The starting design is a nanobody that sits with all three CDR loops against the active-site region of a glutaredoxin from a flowering plant. Every structure and every change in binding described here is predicted by computation, and none is measured.

Target sequence: MSLAKAKEIVSGNPVAVFSKTYCPFCVSVKDLLSKLGATFKAVELDSEKDGSEIQAALAEWTGQRTVPNVFIGRKHIGGCDATTALHREGKLLPLLTEAGAIAKTSTA

Starting nanobody: QVQLVESGGALVQPGGSLRLSCAASGFTGYIAYSRWYRQAPGKEREWVAGIILFSGSTQYEDSVKGRFTISRDDARNTVYLQMNSLKPEDTAVYYCAKNVYTEDYEEKEYWGQGTQVTVSS

Computed backbone of the complex, before any changes:
């Protein structure tokens, strides 16, 4: 049940961020994605009734039990460090673009 | 090692006020979220209030809104619960809990031992 829910969210969104509202690292990753113009689905696990079960399922599925837990184009990216590292390497924006996550904000 | 010590619990009359304190020591991580819970005899532990460190955002359980106020003193790593207009149904052991992040982004949850609040004539 919880794993299927996590996989459905990941497959249904170009970017999925499993998050907690009180986590500053989650806020940092979401801010980075927003600054790059990405559309993403944030699941606030501390607000979900089954949030603990979802987090446990993600850990079993991906090996990562921490938040933020980031997926781009259905690929598991990792946490705050992994996402930030991709950005520093100039690889994050191309991944977001390839996944169809980039909103058109500058064509006008 | 993080240790949480609650204090301030007492016997008070209905309509009275108390301020609970939760002091953290042995801190080596980032305290992201501080919460108060309570447990009355024969009841399940219930969430009462919370405060998020980075935003200062506060949240309250409906039955205590307008009567209880959560606040913090970051310099002393202490969180407070000001309880006004106390009612007999507020009688419980009050627990402080904190969610702490390590440098490895691991979340740890710490609980205090509790402080007794009794509201009785």

Numbering runs sequentially along each chain and follows no antibody scheme. The binder's Ala32 and Tyr33 (CDR1), Ile52 and Phe54 (CDR2), and Asn99, Tyr101 and Glu107 (CDR3) gather around target Tyr22. Aromatic side chains also cover target Pro24 and Phe25, while CDR3 makes polar links to target Lys20, Arg65 and Asp81. Each variant is built from and compared with the baseline, the best design so far.

With alanine 32 to serine, the binder is expected to bind less tightly. The alanine methyl rests against target Tyr22, and a hydroxyl may be harder to accommodate there, but the variant cannot be placed reliably on the target. Ala32 stays.

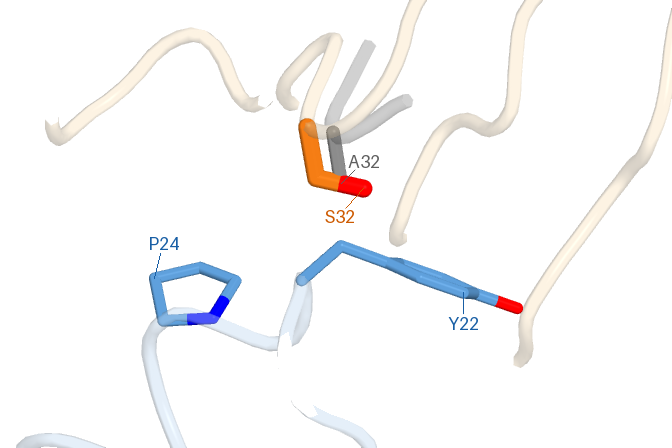
Alanine 32 to serine near target Tyr22 and Pro24, with the old side chain gray, the new one orange and target residues blue. These views use one predicted model apiece and draw its polar contacts as dashes; the text goes by what most predictions agree on, which may be fewer bonds.

For tyrosine 30 to phenylalanine with glutamate 106 to aspartate, the prediction is that binding is up. In CDR1, Tyr30 touches target Pro24, whereas Phe30 also reaches Phe25. In CDR3, the shorter acid keeps the salt bridge to target Arg65. The added aromatic contact is a plausible cause, though this variant cannot separate the replacements. Both enter the baseline.

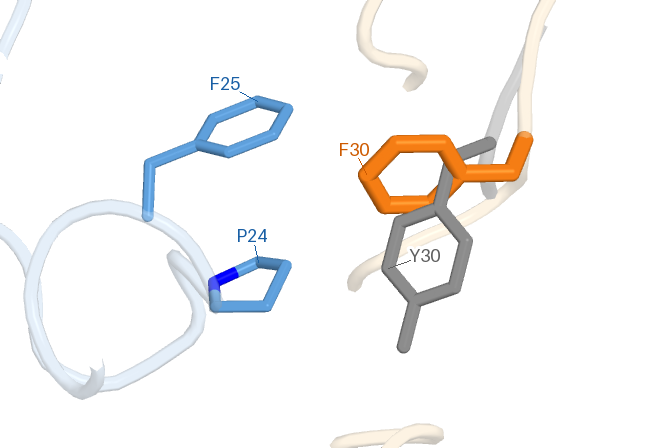
Tyrosine 30 to phenylalanine beside target Pro24 and Phe25.

The computed effect of alanine 32 to phenylalanine with isoleucine 52 to aspartate is strongly detrimental. In the baseline, Ala32 only grazes target Tyr22, and Ile52 lies against target Thr21 and Tyr22. The variant has no dependable bound structure, so crowding at 32 and a charge in a nonpolar spot at 52 are only possible explanations. Neither is kept.

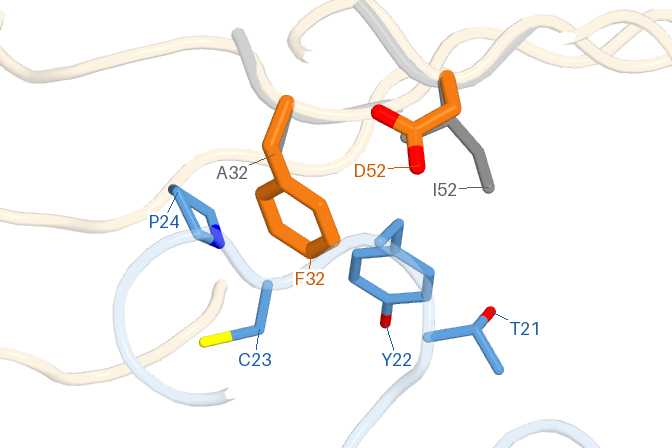
Alanine 32 to phenylalanine and isoleucine 52 to aspartate, laid onto the baseline pose near target Thr21 through Pro24.

With isoleucine 52 to phenylalanine and tyrosine 105 to histidine, modelled binding comes out far weaker than for the baseline. Ile52 sits on target Thr21 and Tyr22, while Tyr105 in CDR3 leans on target Phe25 and hydrogen-bonds to Asp81. A rigid ring may not fit at 52, and histidine may fall short of tyrosine's reach, but the variant's placement is uncertain. The pair is dropped.

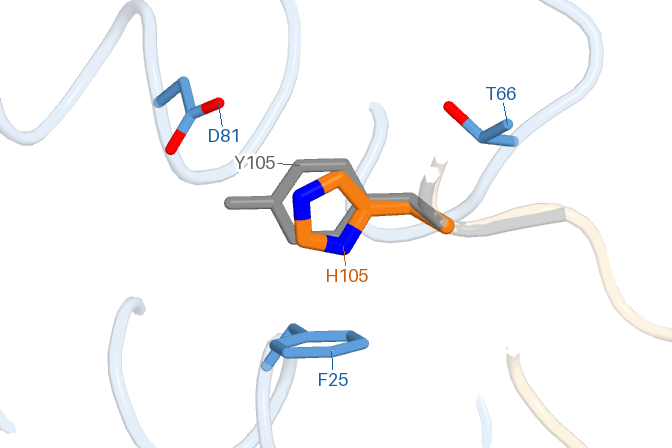
Tyrosine 105 to histidine, laid onto the baseline pose near target Phe25, Thr66 and Asp81.

With tyrosine 101 to phenylalanine, the binder is expected to bind more tightly. Both rings contact target Tyr22, Cys23 and Phe25, so the contacts alone do not explain the gain. A reasonable inference is that the hydroxyl gives up water in this largely nonpolar patch without finding a good partner. Phe101 is carried forward.

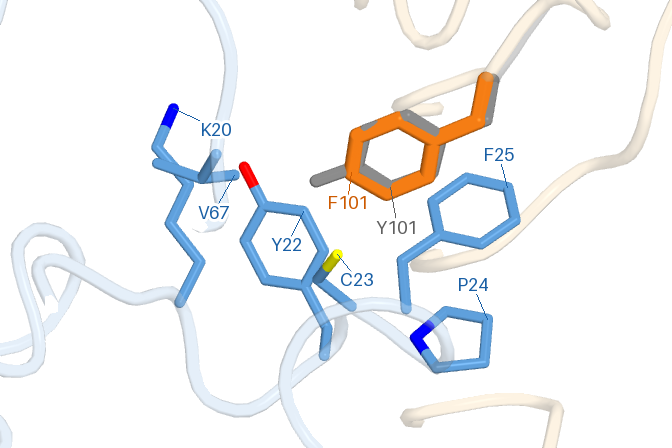
Tyrosine 101 to phenylalanine among target residues including Tyr22, Cys23 and Phe25.

For asparagine 99 to aspartate, the prediction is that binding is sharply down. The side chains are nearly the same shape and both touch target Tyr22, which points to charge as the likely problem. A carboxylate is costly to shield from water and lacks the amide's ability to donate hydrogen bonds. The baseline is unchanged.

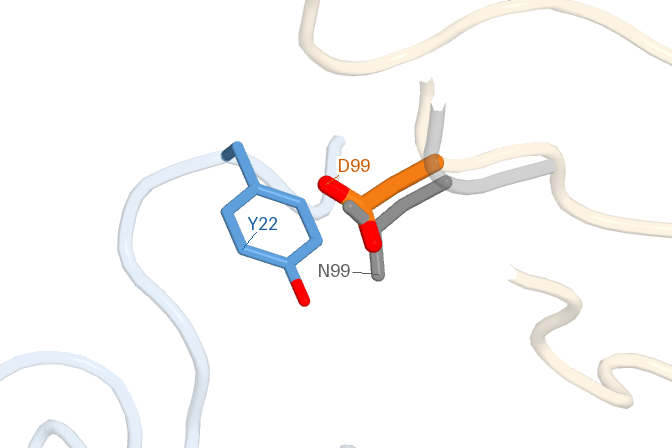
Asparagine 99 to aspartate beside target Tyr22.

The predicted effect of alanine 32 to methionine with isoleucine 52 to tyrosine is severely detrimental. Both original residues border target Tyr22, the alanine only lightly, and both replacements are larger. Overfilling the space around that ring would account for the result, although no trustworthy complex emerges to show it. Both are discarded.

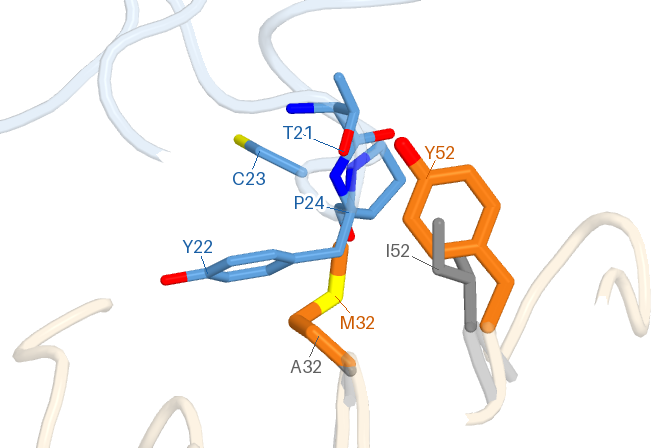
Alanine 32 to methionine and isoleucine 52 to tyrosine, laid onto the baseline pose near target Thr21 through Pro24.

With glutamine 59 to lysine and tyrosine 105 to arginine, computed binding comes out about equal to the baseline. Position 59, in CDR2, makes no lasting contact with the target in either form. Arg105 lies along target Phe25 and Thr66 as the tyrosine does, and trades the hydrogen bond to Asp81 for a salt bridge. Quite different residues can apparently do the same job when each offers a long body and a polar tip. With no gain, the baseline keeps Gln59 and Tyr105.

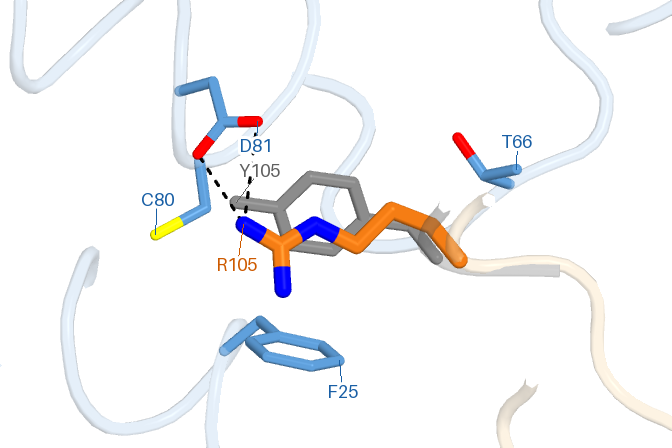
Tyrosine 105 to arginine near target Phe25, Thr66, Cys80 and Asp81.

With aspartate 106 back to glutamate, the binder is expected to bind just as tightly. Either acid pairs with target Arg65, whose flexible side chain can probably absorb the difference in length. This suggests that Phe30 supplied the earlier joint gain, although the background now differs at 101. Asp106 remains.

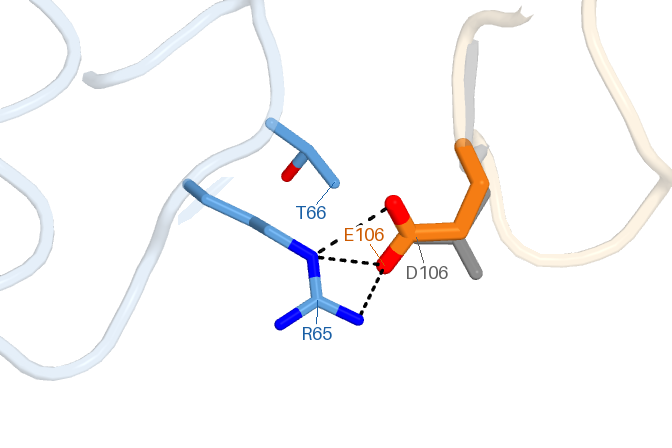
Aspartate 106 to glutamate near target Arg65 and Thr66.

For glutamate 107 to methionine, the computed call is that binding is far down. Glu107 forms a salt bridge with target Lys20, and it both touches and hydrogen-bonds to target Tyr22. Methionine has a similar reach but cannot stand in for the carboxylate, which may be why the variant finds no convincing way to sit. Glu107 is retained.

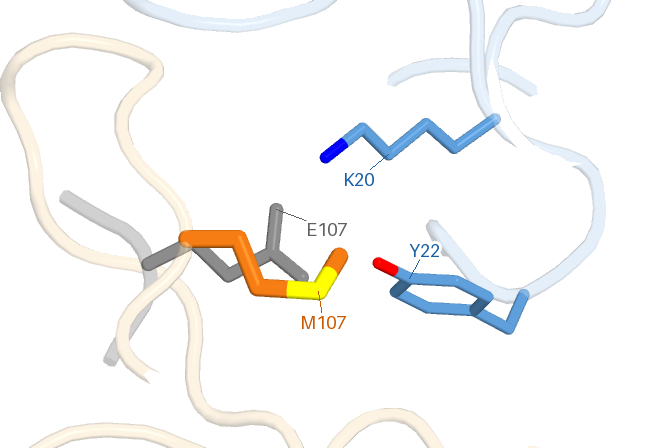
Glutamate 107 to methionine, laid onto the baseline pose near target Lys20 and Tyr22.

The modelled effect of isoleucine 52 to asparagine is strongly detrimental. Asn52 still meets target Tyr22, but the binder's Phe54 loses its own contact with that ring. Isoleucine therefore seems both to provide a nonpolar surface and to support its neighbour, and it stays.

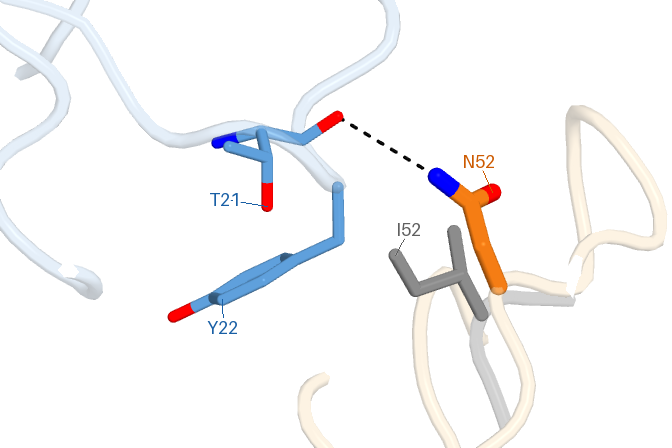
Isoleucine 52 to asparagine beside target Thr21 and Tyr22.

With phenylalanine 30 to isoleucine and glutamate 107 to arginine, predicted binding comes out far weaker than for the baseline. The variant gives up the ring that covers target Pro24 and Phe25, and it reverses the charge that faces target Lys20. Its bound arrangement is unresolved. The methionine result suggests that losing Glu107 could be enough, but Ile30 may contribute. Neither is adopted.

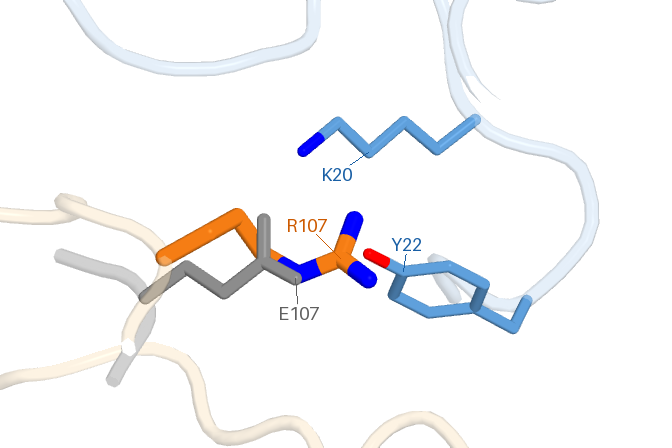
Glutamate 107 to arginine, laid onto the baseline pose near target Lys20 and Tyr22.

With tyrosine 105 to isoleucine, the binder is expected to bind much less tightly. Isoleucine still touches target Phe25 but no longer reaches Thr66 or Asp81, and the neighbouring salt bridge from binder Asp106 to target Arg65 also disappears. Set beside the tolerated arginine, this implies that hydrophobic contact alone is insufficient here. Tyr105 is kept.

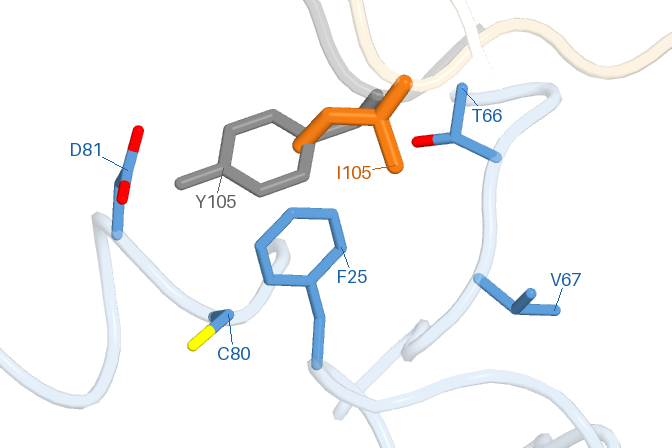
Tyrosine 105 to isoleucine among target residues including Phe25, Thr66 and Asp81.

For alanine 32 to aspartate, the prediction is that binding is down. Asp32 meets target Pro24 in place of alanine's light touch on Tyr22, and binder Phe101 picks up target Val67. However, binder Phe30 leaves target Pro24 and Phe25, and Tyr105 loses its hydrogen bond to target Asp81. The interface appears to shift around the acid at a net cost, so Ala32 stays.

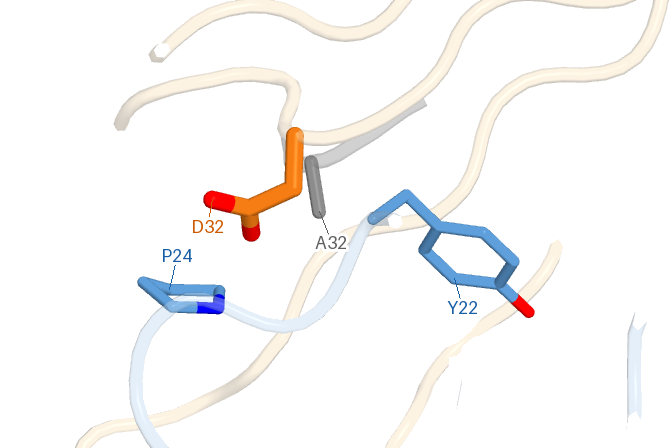
Alanine 32 to aspartate near target Tyr22 and Pro24.

The computed effect of phenylalanine 30 back to tyrosine with asparagine 99 to leucine is favorable. Tyr30 holds target Pro24 but lets go of Phe25. Leu99 takes over the contact with target Tyr22, and binder Glu107 now nestles against its salt-bridge partner, target Lys20. Since position 30 loses a contact, a better nonpolar match at 99 is the likelier cause, but leucine is not tested alone. Both replacements join the baseline.

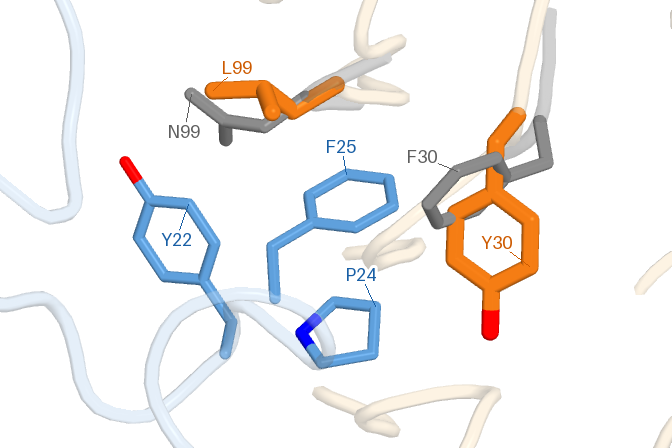
Phenylalanine 30 to tyrosine and asparagine 99 to leucine near target Tyr22, Pro24 and Phe25.

With phenylalanine 101 to leucine, modelled binding comes out far weaker than for the baseline. The ring spans target Tyr22, Cys23 and Phe25, whereas leucine reaches only Phe25. Both residues are hydrophobic, so the breadth and flatness of the ring probably matter. Phe101 remains.

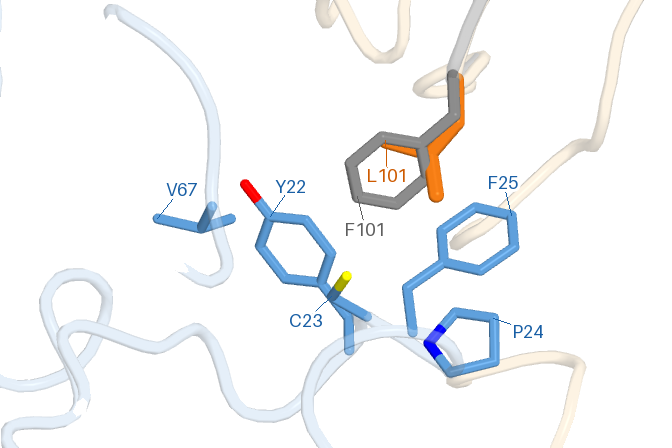
Phenylalanine 101 to leucine among target residues including Tyr22, Cys23 and Phe25.

With phenylalanine 54 to methionine and aspartate 106 to arginine, the binder is expected to bind less tightly. Met54 preserves contact with target Pro24 and Val27 but exchanges Tyr22 for Cys23. Arg106 lies against target Arg65, putting like charges where the baseline has a salt bridge. Either change could be responsible, and neither is kept.

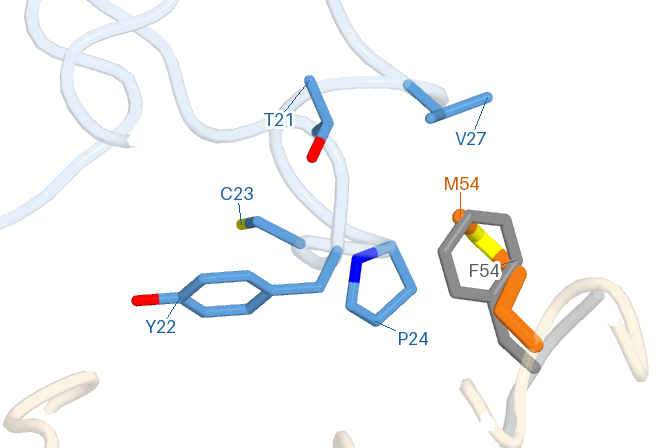
Phenylalanine 54 to methionine among target residues including Tyr22, Cys23, Pro24 and Val27.

For alanine 32 to leucine with phenylalanine 101 back to tyrosine, the prediction is that binding is steeply down. The variant adds bulk where alanine just brushes target Tyr22, and restores a previously unfavorable hydroxyl to the ring covering target Tyr22, Cys23 and Phe25. Both may hurt, but the modelled complex is too uncertain to show how. The baseline stands.

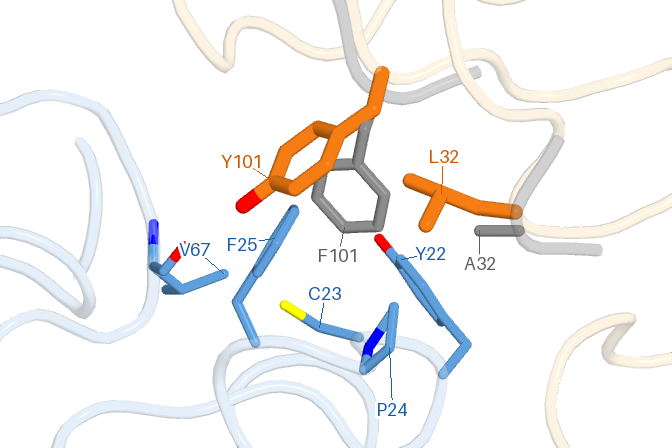
Alanine 32 to leucine and phenylalanine 101 to tyrosine, laid onto the baseline pose near target Tyr22 through Phe25 and Val67.

The best design overall differs from the start by Leu99, Phe101 and Asp106, with position 30 back at tyrosine. It is predicted to bind far better than the starting nanobody, and its interface is modelled with confidence.

Final nanobody: QVQLVESGGALVQPGGSLRLSCAASGFTGYIAYSRWYRQAPGKEREWVAGIILFSGSTQYEDSVKGRFTISRDDARNTVYLQMNSLKPEDTAVYYCAKLVFTEDYDEKEYWGQGTQVTVSS

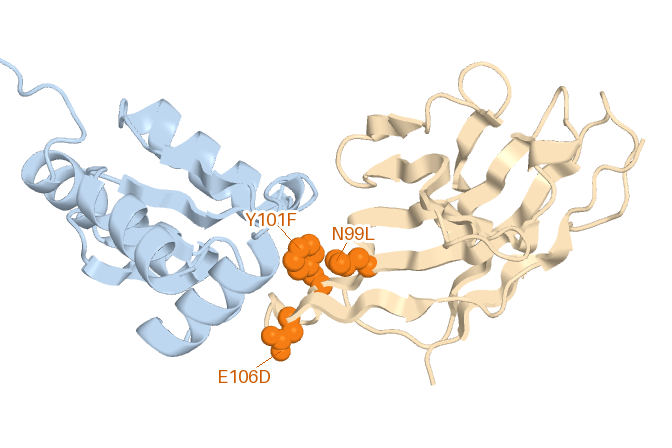
The whole final complex, with the target pale blue, the binder pale orange and the side chains that differ from the start as orange spheres.

The predictions favor a binder that wraps the target's Tyr22 to Phe25 stretch in closely fitted, mostly nonpolar side chains. That means isoleucine at binder position 52, phenylalanine in preference to tyrosine or leucine at 101, and probably leucine at 99. Aromatic rings at 30, 33 and 54 complete the cover, though their individual importance is less certain, and alanine fares best among the residues tried at 32.

Around this core, the predictions favor complementary polar groups: glutamate at 107 for target Lys20 and Tyr22, either acid at 106 for target Arg65, and a long, polar-tipped residue at 105, tyrosine or apparently arginine, to span target Phe25 and Asp81. They argue against acids at 32 or 99, polar residues at 52, a short hydrophobe at 105 and loss of the acid at 107. On the less direct evidence of paired replacements, extra bulk at 32 or 52 and a positive charge at 106 are also best avoided.